# Binder variants against a DUF2017 family protein

Our target was a DUF2017 family protein from Amnibacterium.

Target sequence: MRILGEFHWKGGAIERRFTGAERKMIGNLATGLAETMATAEDPEAAEDAVLLRLLPVAVPEDPEASAEFADATRERLAAAKTEGANRVVADLEAAPGGVVRLDEEAAVVWVKALGDLRIALATRVGIENVQKASSPQGLVYAWLTWLQGSLVDALDAA

Starting minibinder sequence: STEEEAEKRFREFIERFVKESDMSEKNKREFAEEAKKNFGEALKKFLSENDLPEPELWFAIGMLANKVAVQVYRKYERRDRRERRARQ

The predicted pose of the binder on its target:
């Protein structure tokens, strides 16, 4: 039994109806994430908290090799997160009647993108603020967490 | 008021949801009462701490309703499963 419109299997795909407000909220967050990822190589963005959190750097023992490895890794991760965010926006824009339908591959992309959105939100507004149940940002964070969980549950039922 | 309207909509939602649930009648009643109580408390706190324009306000209230309903439902659904196993 579905509680509040979880992602669910229907006709060979995982689907969920999104309201206009839900689409606008996720679309704005995803677009903002993609815009942030696009600044990954800007020196002015080097200390951006979201970039630091989402584009972690493994540090090899050789300092020169470490710099090259870190740059290549950041570029690859930023491109992947941008692609995931763009996929979510595209799926929402293409959804007939607001119904998003995802095969397993798309669902995995969505799970990762929702995780990135949660981290970006928590980082921008602060961990303490997203933990407050009564704050607007805390409610968005909790909703994204629930939405992601419903998608994971659907994938596990396959 | 906004508070009264939101509580009315939540009550209607919970009553519809419980009607379709296969939990025991006792667990349905206790779920419904706890969900409504918890939502009323959370809603009062939310409204006292936040001043949002109407479209954003109602979206946030919907998210709050979802969070409360899911939290309370999981508690009673888990309890209902345990009680079913104990009767087998």

Every structure here was a computed model of target and binder together, so every binding outcome was a prediction, not a measurement.

## Trial 1: L64A+Y73F

L64A+Y73F on the binder sent predicted binding down against the starting design, our first incumbent. In the binder's third helix, L64 had rested on target L139, and Y73 on target I3. Alanine removed most of a hydrophobic side chain, while phenylalanine removed only a hydroxyl. That made L64A the likelier cause, but the substitutions came together, and the variant could not be placed reliably on the target.

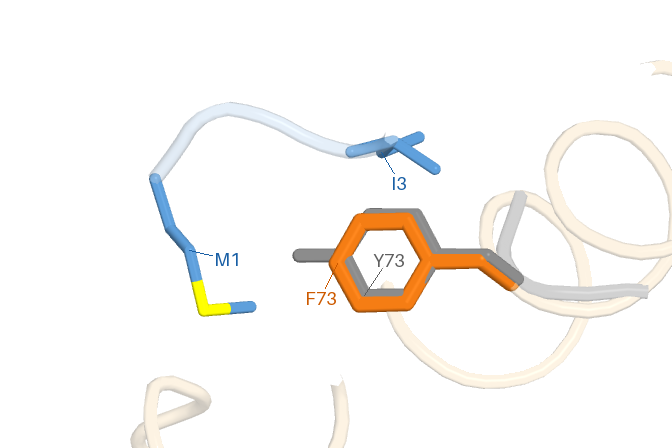
Y73F near target M1 and I3, with the variant laid onto the earlier design's pose, the old side chain gray, the new one orange and target residues blue. In every panel, a dashed line is a polar contact in that particular model; some don't hold up in repeat predictions, and the text doesn't count them.

## Trial 2: F13W+E49V

The F13W+E49V variant's predicted affinity was roughly maintained, and the incumbent stayed. In the binder's first helix, tryptophan lay against target L4, as phenylalanine had. In the second, valine gave up the hydrogen bond from E49 to target S134 and only grazed that serine. Perhaps the bond was worth little, or perhaps the larger ring made up for it.

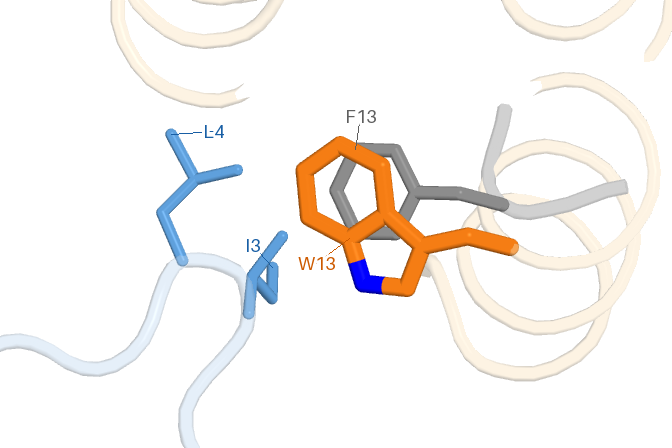
F13W beside target I3 and L4.

## Trial 3: E49L+L64K

For E49L+L64K in the binder, the computed verdict was that binding worsened. No dependable pose emerged, so we had only the old contacts to reason from. Leucine could not reproduce the side-chain hydrogen bond to target S134, and lysine brought a charge to where binder L64 had met target L139. Both pairs that replaced L64 had now lost, suggesting a preference for hydrophobic bulk there.

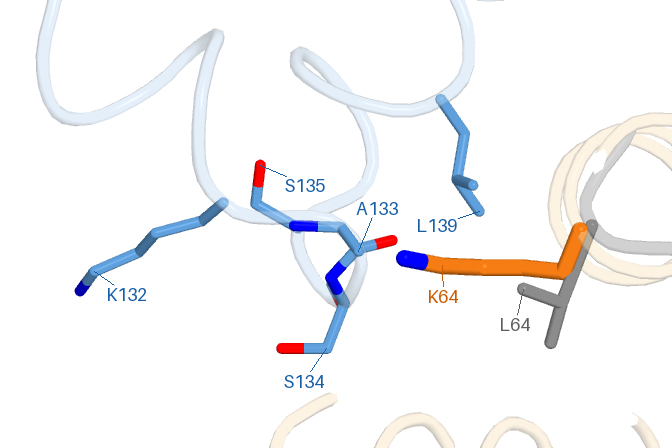
L64K, laid onto the earlier design's pose, with target K132, A133, S134, S135 and L139.

## Trial 4: F13V+F46H

Judged against the incumbent, the F13V+F46H variant's modelled hold on the target was looser. Binder F13 had touched target L4, while F46, in the second helix, had covered target S134, P136 and L139. Valine was shorter and histidine more polar, so either could have weakened the hydrophobic packing. The variant's placement was too uncertain to say which.

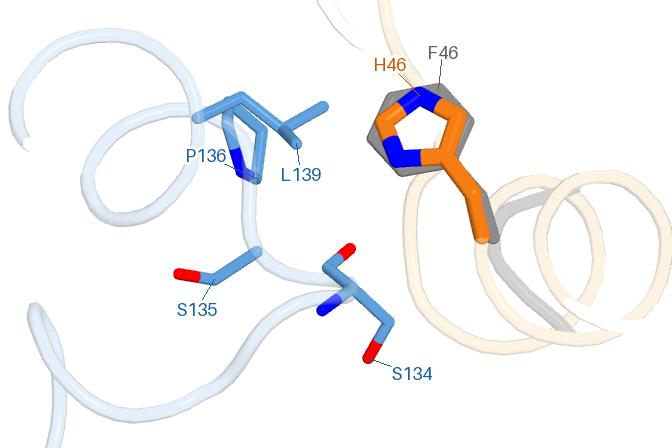
F46H, laid onto the earlier design's pose, with target S134, S135, P136 and L139.

## Trial 5: F17I+E49R

F17I+E49R on the binder sent predicted binding up against the incumbent. In the first helix, F17 had contacted target I3, whereas isoleucine reached both I3 and L4. Binder E20 also settled against target I3, although binder F13 lost target L4. Arginine kept the hydrogen bond to target S134 despite the reversed charge. The contacts hinted at a better fit for the branched isoleucine, without isolating it. Both substitutions were carried forward.

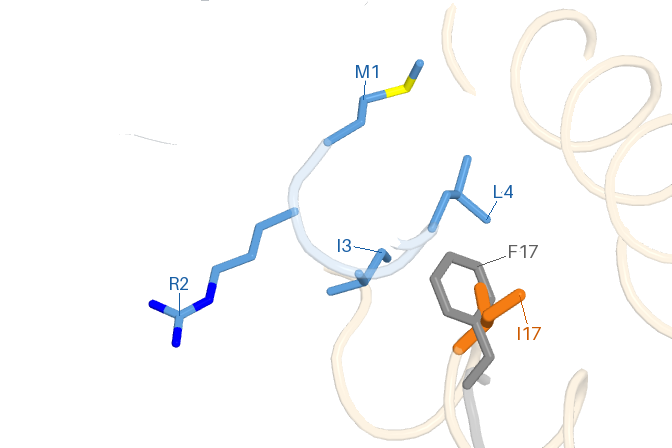
F17I beside target M1, R2, I3 and L4.

## Trial 6: F46Y+M63R

The F46Y+M63R variant's predicted affinity decreased sharply. Binder M63, in the third helix, had occupied a hydrophobic patch at target L139 and V140, where burying a charged arginine would probably be costly. Tyrosine added a hydroxyl to the ring that had lain over target S134, P136 and L139. With no trustworthy pose, we could not divide the blame.

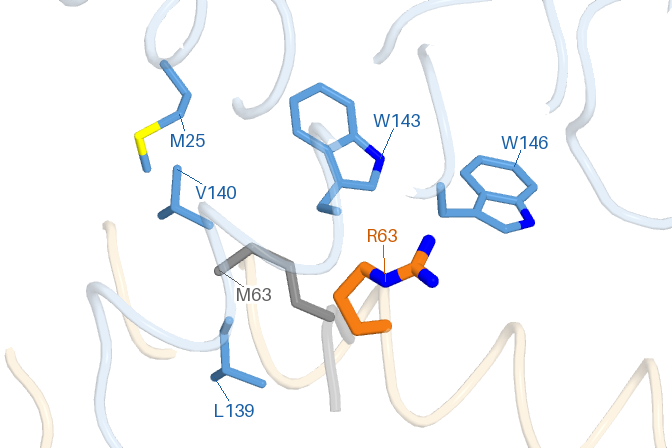
M63R among target M25, L139, V140, W143 and W146.

## Trial 7: N66H

For N66H in the binder, the computed verdict was that binding improved greatly. In the incumbent, this third-helix asparagine had only brushed target L4, W143 and W146. Histidine formed a hydrogen bond to the backbone of L4 and leaned against W146. Its ring offered both polar nitrogens and a flat face, which plausibly suited a spot where loop backbone lay near a tryptophan. This substitution came alone, so it earned the credit, and it joined the incumbent.

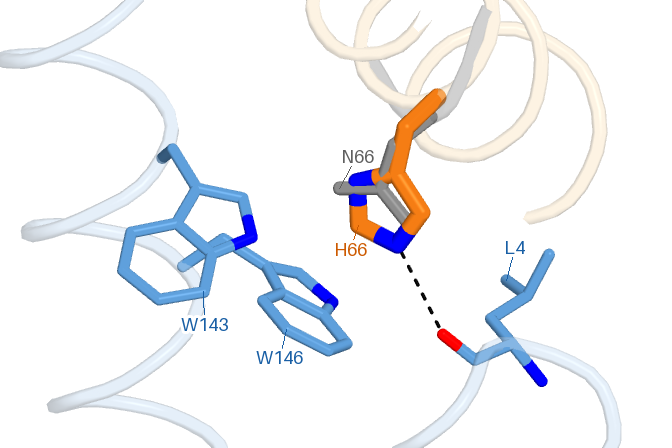
N66H with target L4, W143 and W146.

## Trial 8: I17V+F46Y

Next to the new incumbent, the I17V+F46Y variant's modelled hold was far looser. Yet valine still met target I3 and L4, and tyrosine still covered target S134, P136 and L139. The losses appeared nearby: binder R49 dropped its hydrogen bond to target S134, and binder N50 came off target P136. The added hydroxyl may have displaced these neighbours, though the smaller valine could also have contributed.

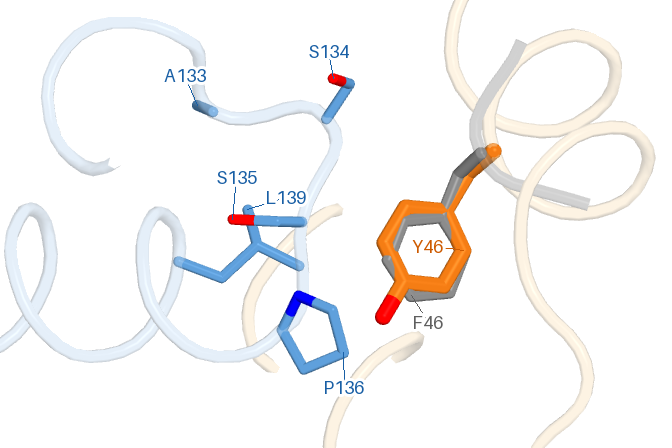
F46Y with target A133, S134, S135, P136 and L139.

## Trial 9: I17K+F59W

I17K+F59W on the binder left predicted binding far below the incumbent's. Lysine put a charge where I17 had met the hydrophobic target I3 and L4. Tryptophan enlarged a third-helix ring that had fitted against target A21, E22 and M25. A poorly accommodated charge and crowding were both plausible, but the variant found no convincing pose in which to check either.

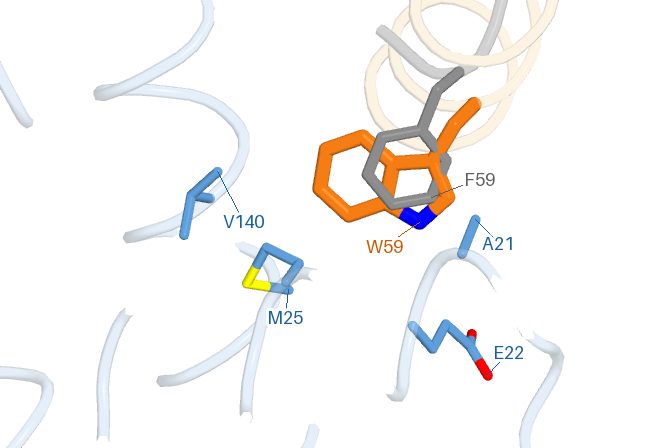
F59W with target A21, E22, M25 and V140.

## Trial 10: F59L+K67T

The F59L+K67T variant's expected affinity decreased. Leucine kept target A21 and M25 but no longer reached E22. Farther along the binder's third helix, K67 had lain against target A142, while threonine only skimmed L139 and A142. Binder R49 also lost its hydrogen bond to target S134. Both new side chains were shorter, so lost reach was a reasonable explanation.

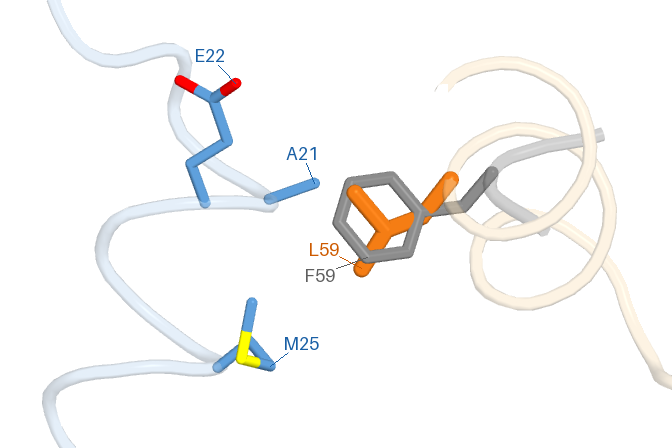
F59L facing target A21, E22 and M25.

## Trial 11: A69F

For A69F in the binder, the computed verdict was that binding worsened greatly. This third-helix alanine had scarcely reached target L4, and phenylalanine pressed against both I3 and L4. However, binder I17 and V70 lost target L4, and binder E20 lost target I3. The ring apparently gained its contacts by pushing aside residues that were already serving that loop.

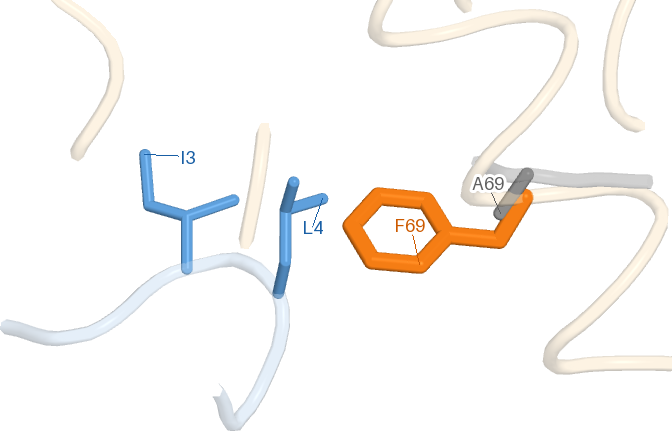
A69F beside target I3 and L4.

## Trial 12: F46S

Judged against the incumbent, the F46S variant's predicted hold was much looser. Serine made no lasting contact where phenylalanine had spanned target S134, P136 and L139. The binder's adjoining loop let go too: N50 lost its hydrogen bond to the backbone of target S134, and both N50 and L52 left target P136. This lone substitution suggested that the ring supported its neighbours as well as making contacts itself.

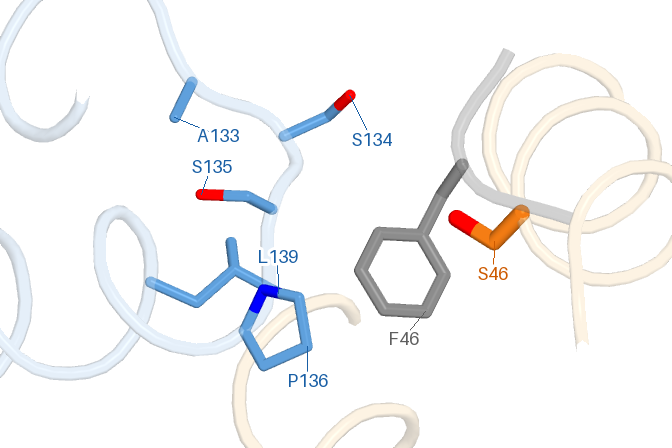
F46S with target A133, S134, S135, P136 and L139.

## Trial 13: R49E+M63L

R49E+M63L on the binder moved predicted binding up against the incumbent. Position 49 returned to glutamate and kept its hydrogen bond to target S134. Leucine retained target L139 and V140 and added W143, which methionine had reached in the starting design but not in the incumbent. A better fit to that hydrophobic patch seemed the likelier explanation, although the change of charge could have mattered. Both substitutions were carried forward.

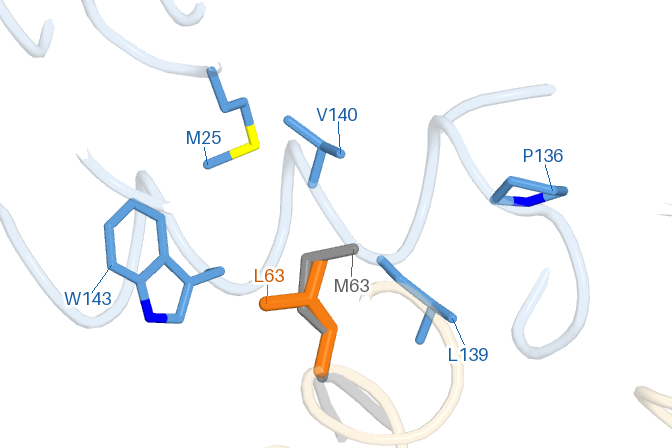
M63L among target M25, P136, L139, V140 and W143.

## Trial 14: T2I+K67H

The T2I+K67H variant's computed affinity was about maintained. Binder position 2, in the first helix, made no persistent contact with either side chain. At position 67, histidine traded target A142 for A133, and binder F46 picked up target S135. The exchange appeared roughly even, and neither substitution was kept.

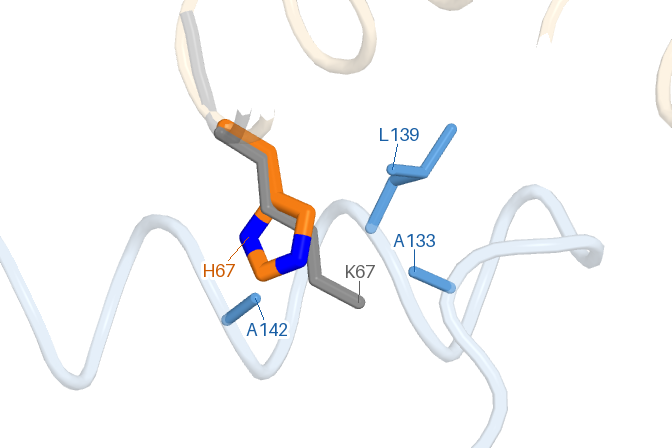
K67H with target A133, L139 and A142.

## Trial 15: E77N

For E77N in the binder, the predicted verdict was that binding held steady. Glutamate and asparagine alike made only glancing contact with target M1 from the third helix, suggesting that charge mattered little at this edge. Binder Y73 gained contact with target I3 without evident benefit, and the incumbent stayed.

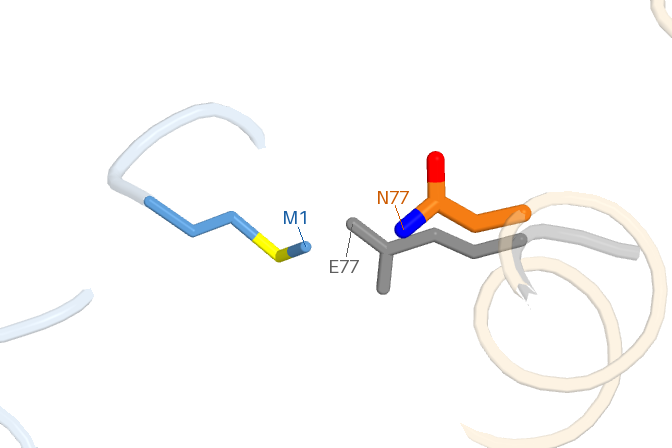
E77N near target M1.

## Trial 16: F46L+N50L

Compared with the incumbent, the F46L+N50L variant's modelled hold was looser. Binder L46 only grazed target S134 and L139. In the binder's loop, L50 still met target P136 but could not make asparagine's hydrogen bond to the backbone of target S134. Binder K45 and L52 also lost target S134 and P136, respectively. Hydrophobic character alone seemed a poor replacement for a ring and an amide.

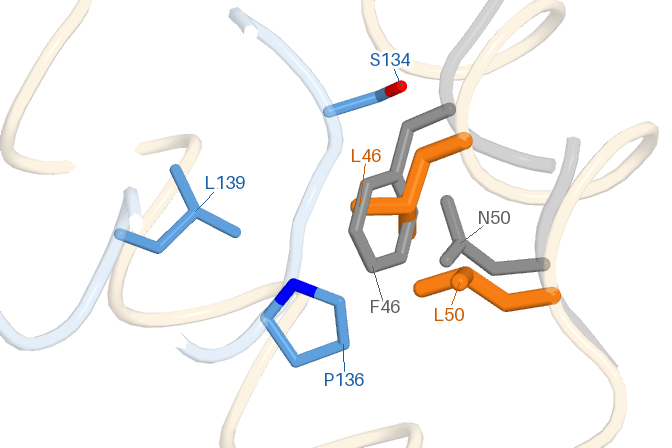
F46L+N50L with target S134, P136 and L139.

## What the predictions favored

The best design was the incumbent from trial 13, with predicted binding far better than the start's. It carried F17I+M63L+N66H, with binder position 49 back at its original glutamate.

Final sequence: STEEEAEKRFREFIERIVKESDMSEKNKREFAEEAKKNFGEALKKFLSENDLPEPELWFAIGLLAHKVAVQVYRKYERRDRRERRARQ

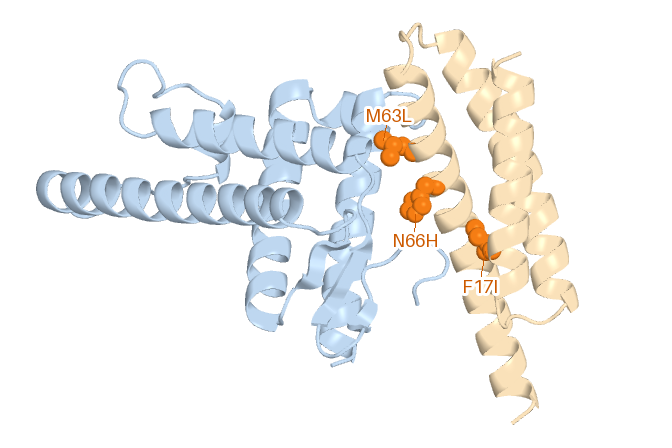
The whole final complex, with the target pale blue, the binder pale orange and the side chains that differ from the start as orange spheres.

So what did this target want? The clearest lessons came from single substitutions. The predictions favored histidine at binder position 66, bridging the target's L4 backbone and W146. They favored phenylalanine at 46, over target S134, P136 and L139, and every variant that replaced it lost. At 69, they preferred a small alanine to a bulky ring.

Paired substitutions gave more tentative support to binder isoleucine at 17 against target I3 and L4, leucines at 63 and 64 around target L139, phenylalanine at 59 against the target helix bearing M25, and a hydrogen-bonding asparagine at 50. Binder positions 49 and 77 looked more forgiving.

The changes to avoid, by these predictions, were charges at the hydrophobic binder positions 17, 63 and 64, a smaller or more polar side chain at 46, a change of size at 59, and added bulk that displaced existing contacts with target I3 and L4.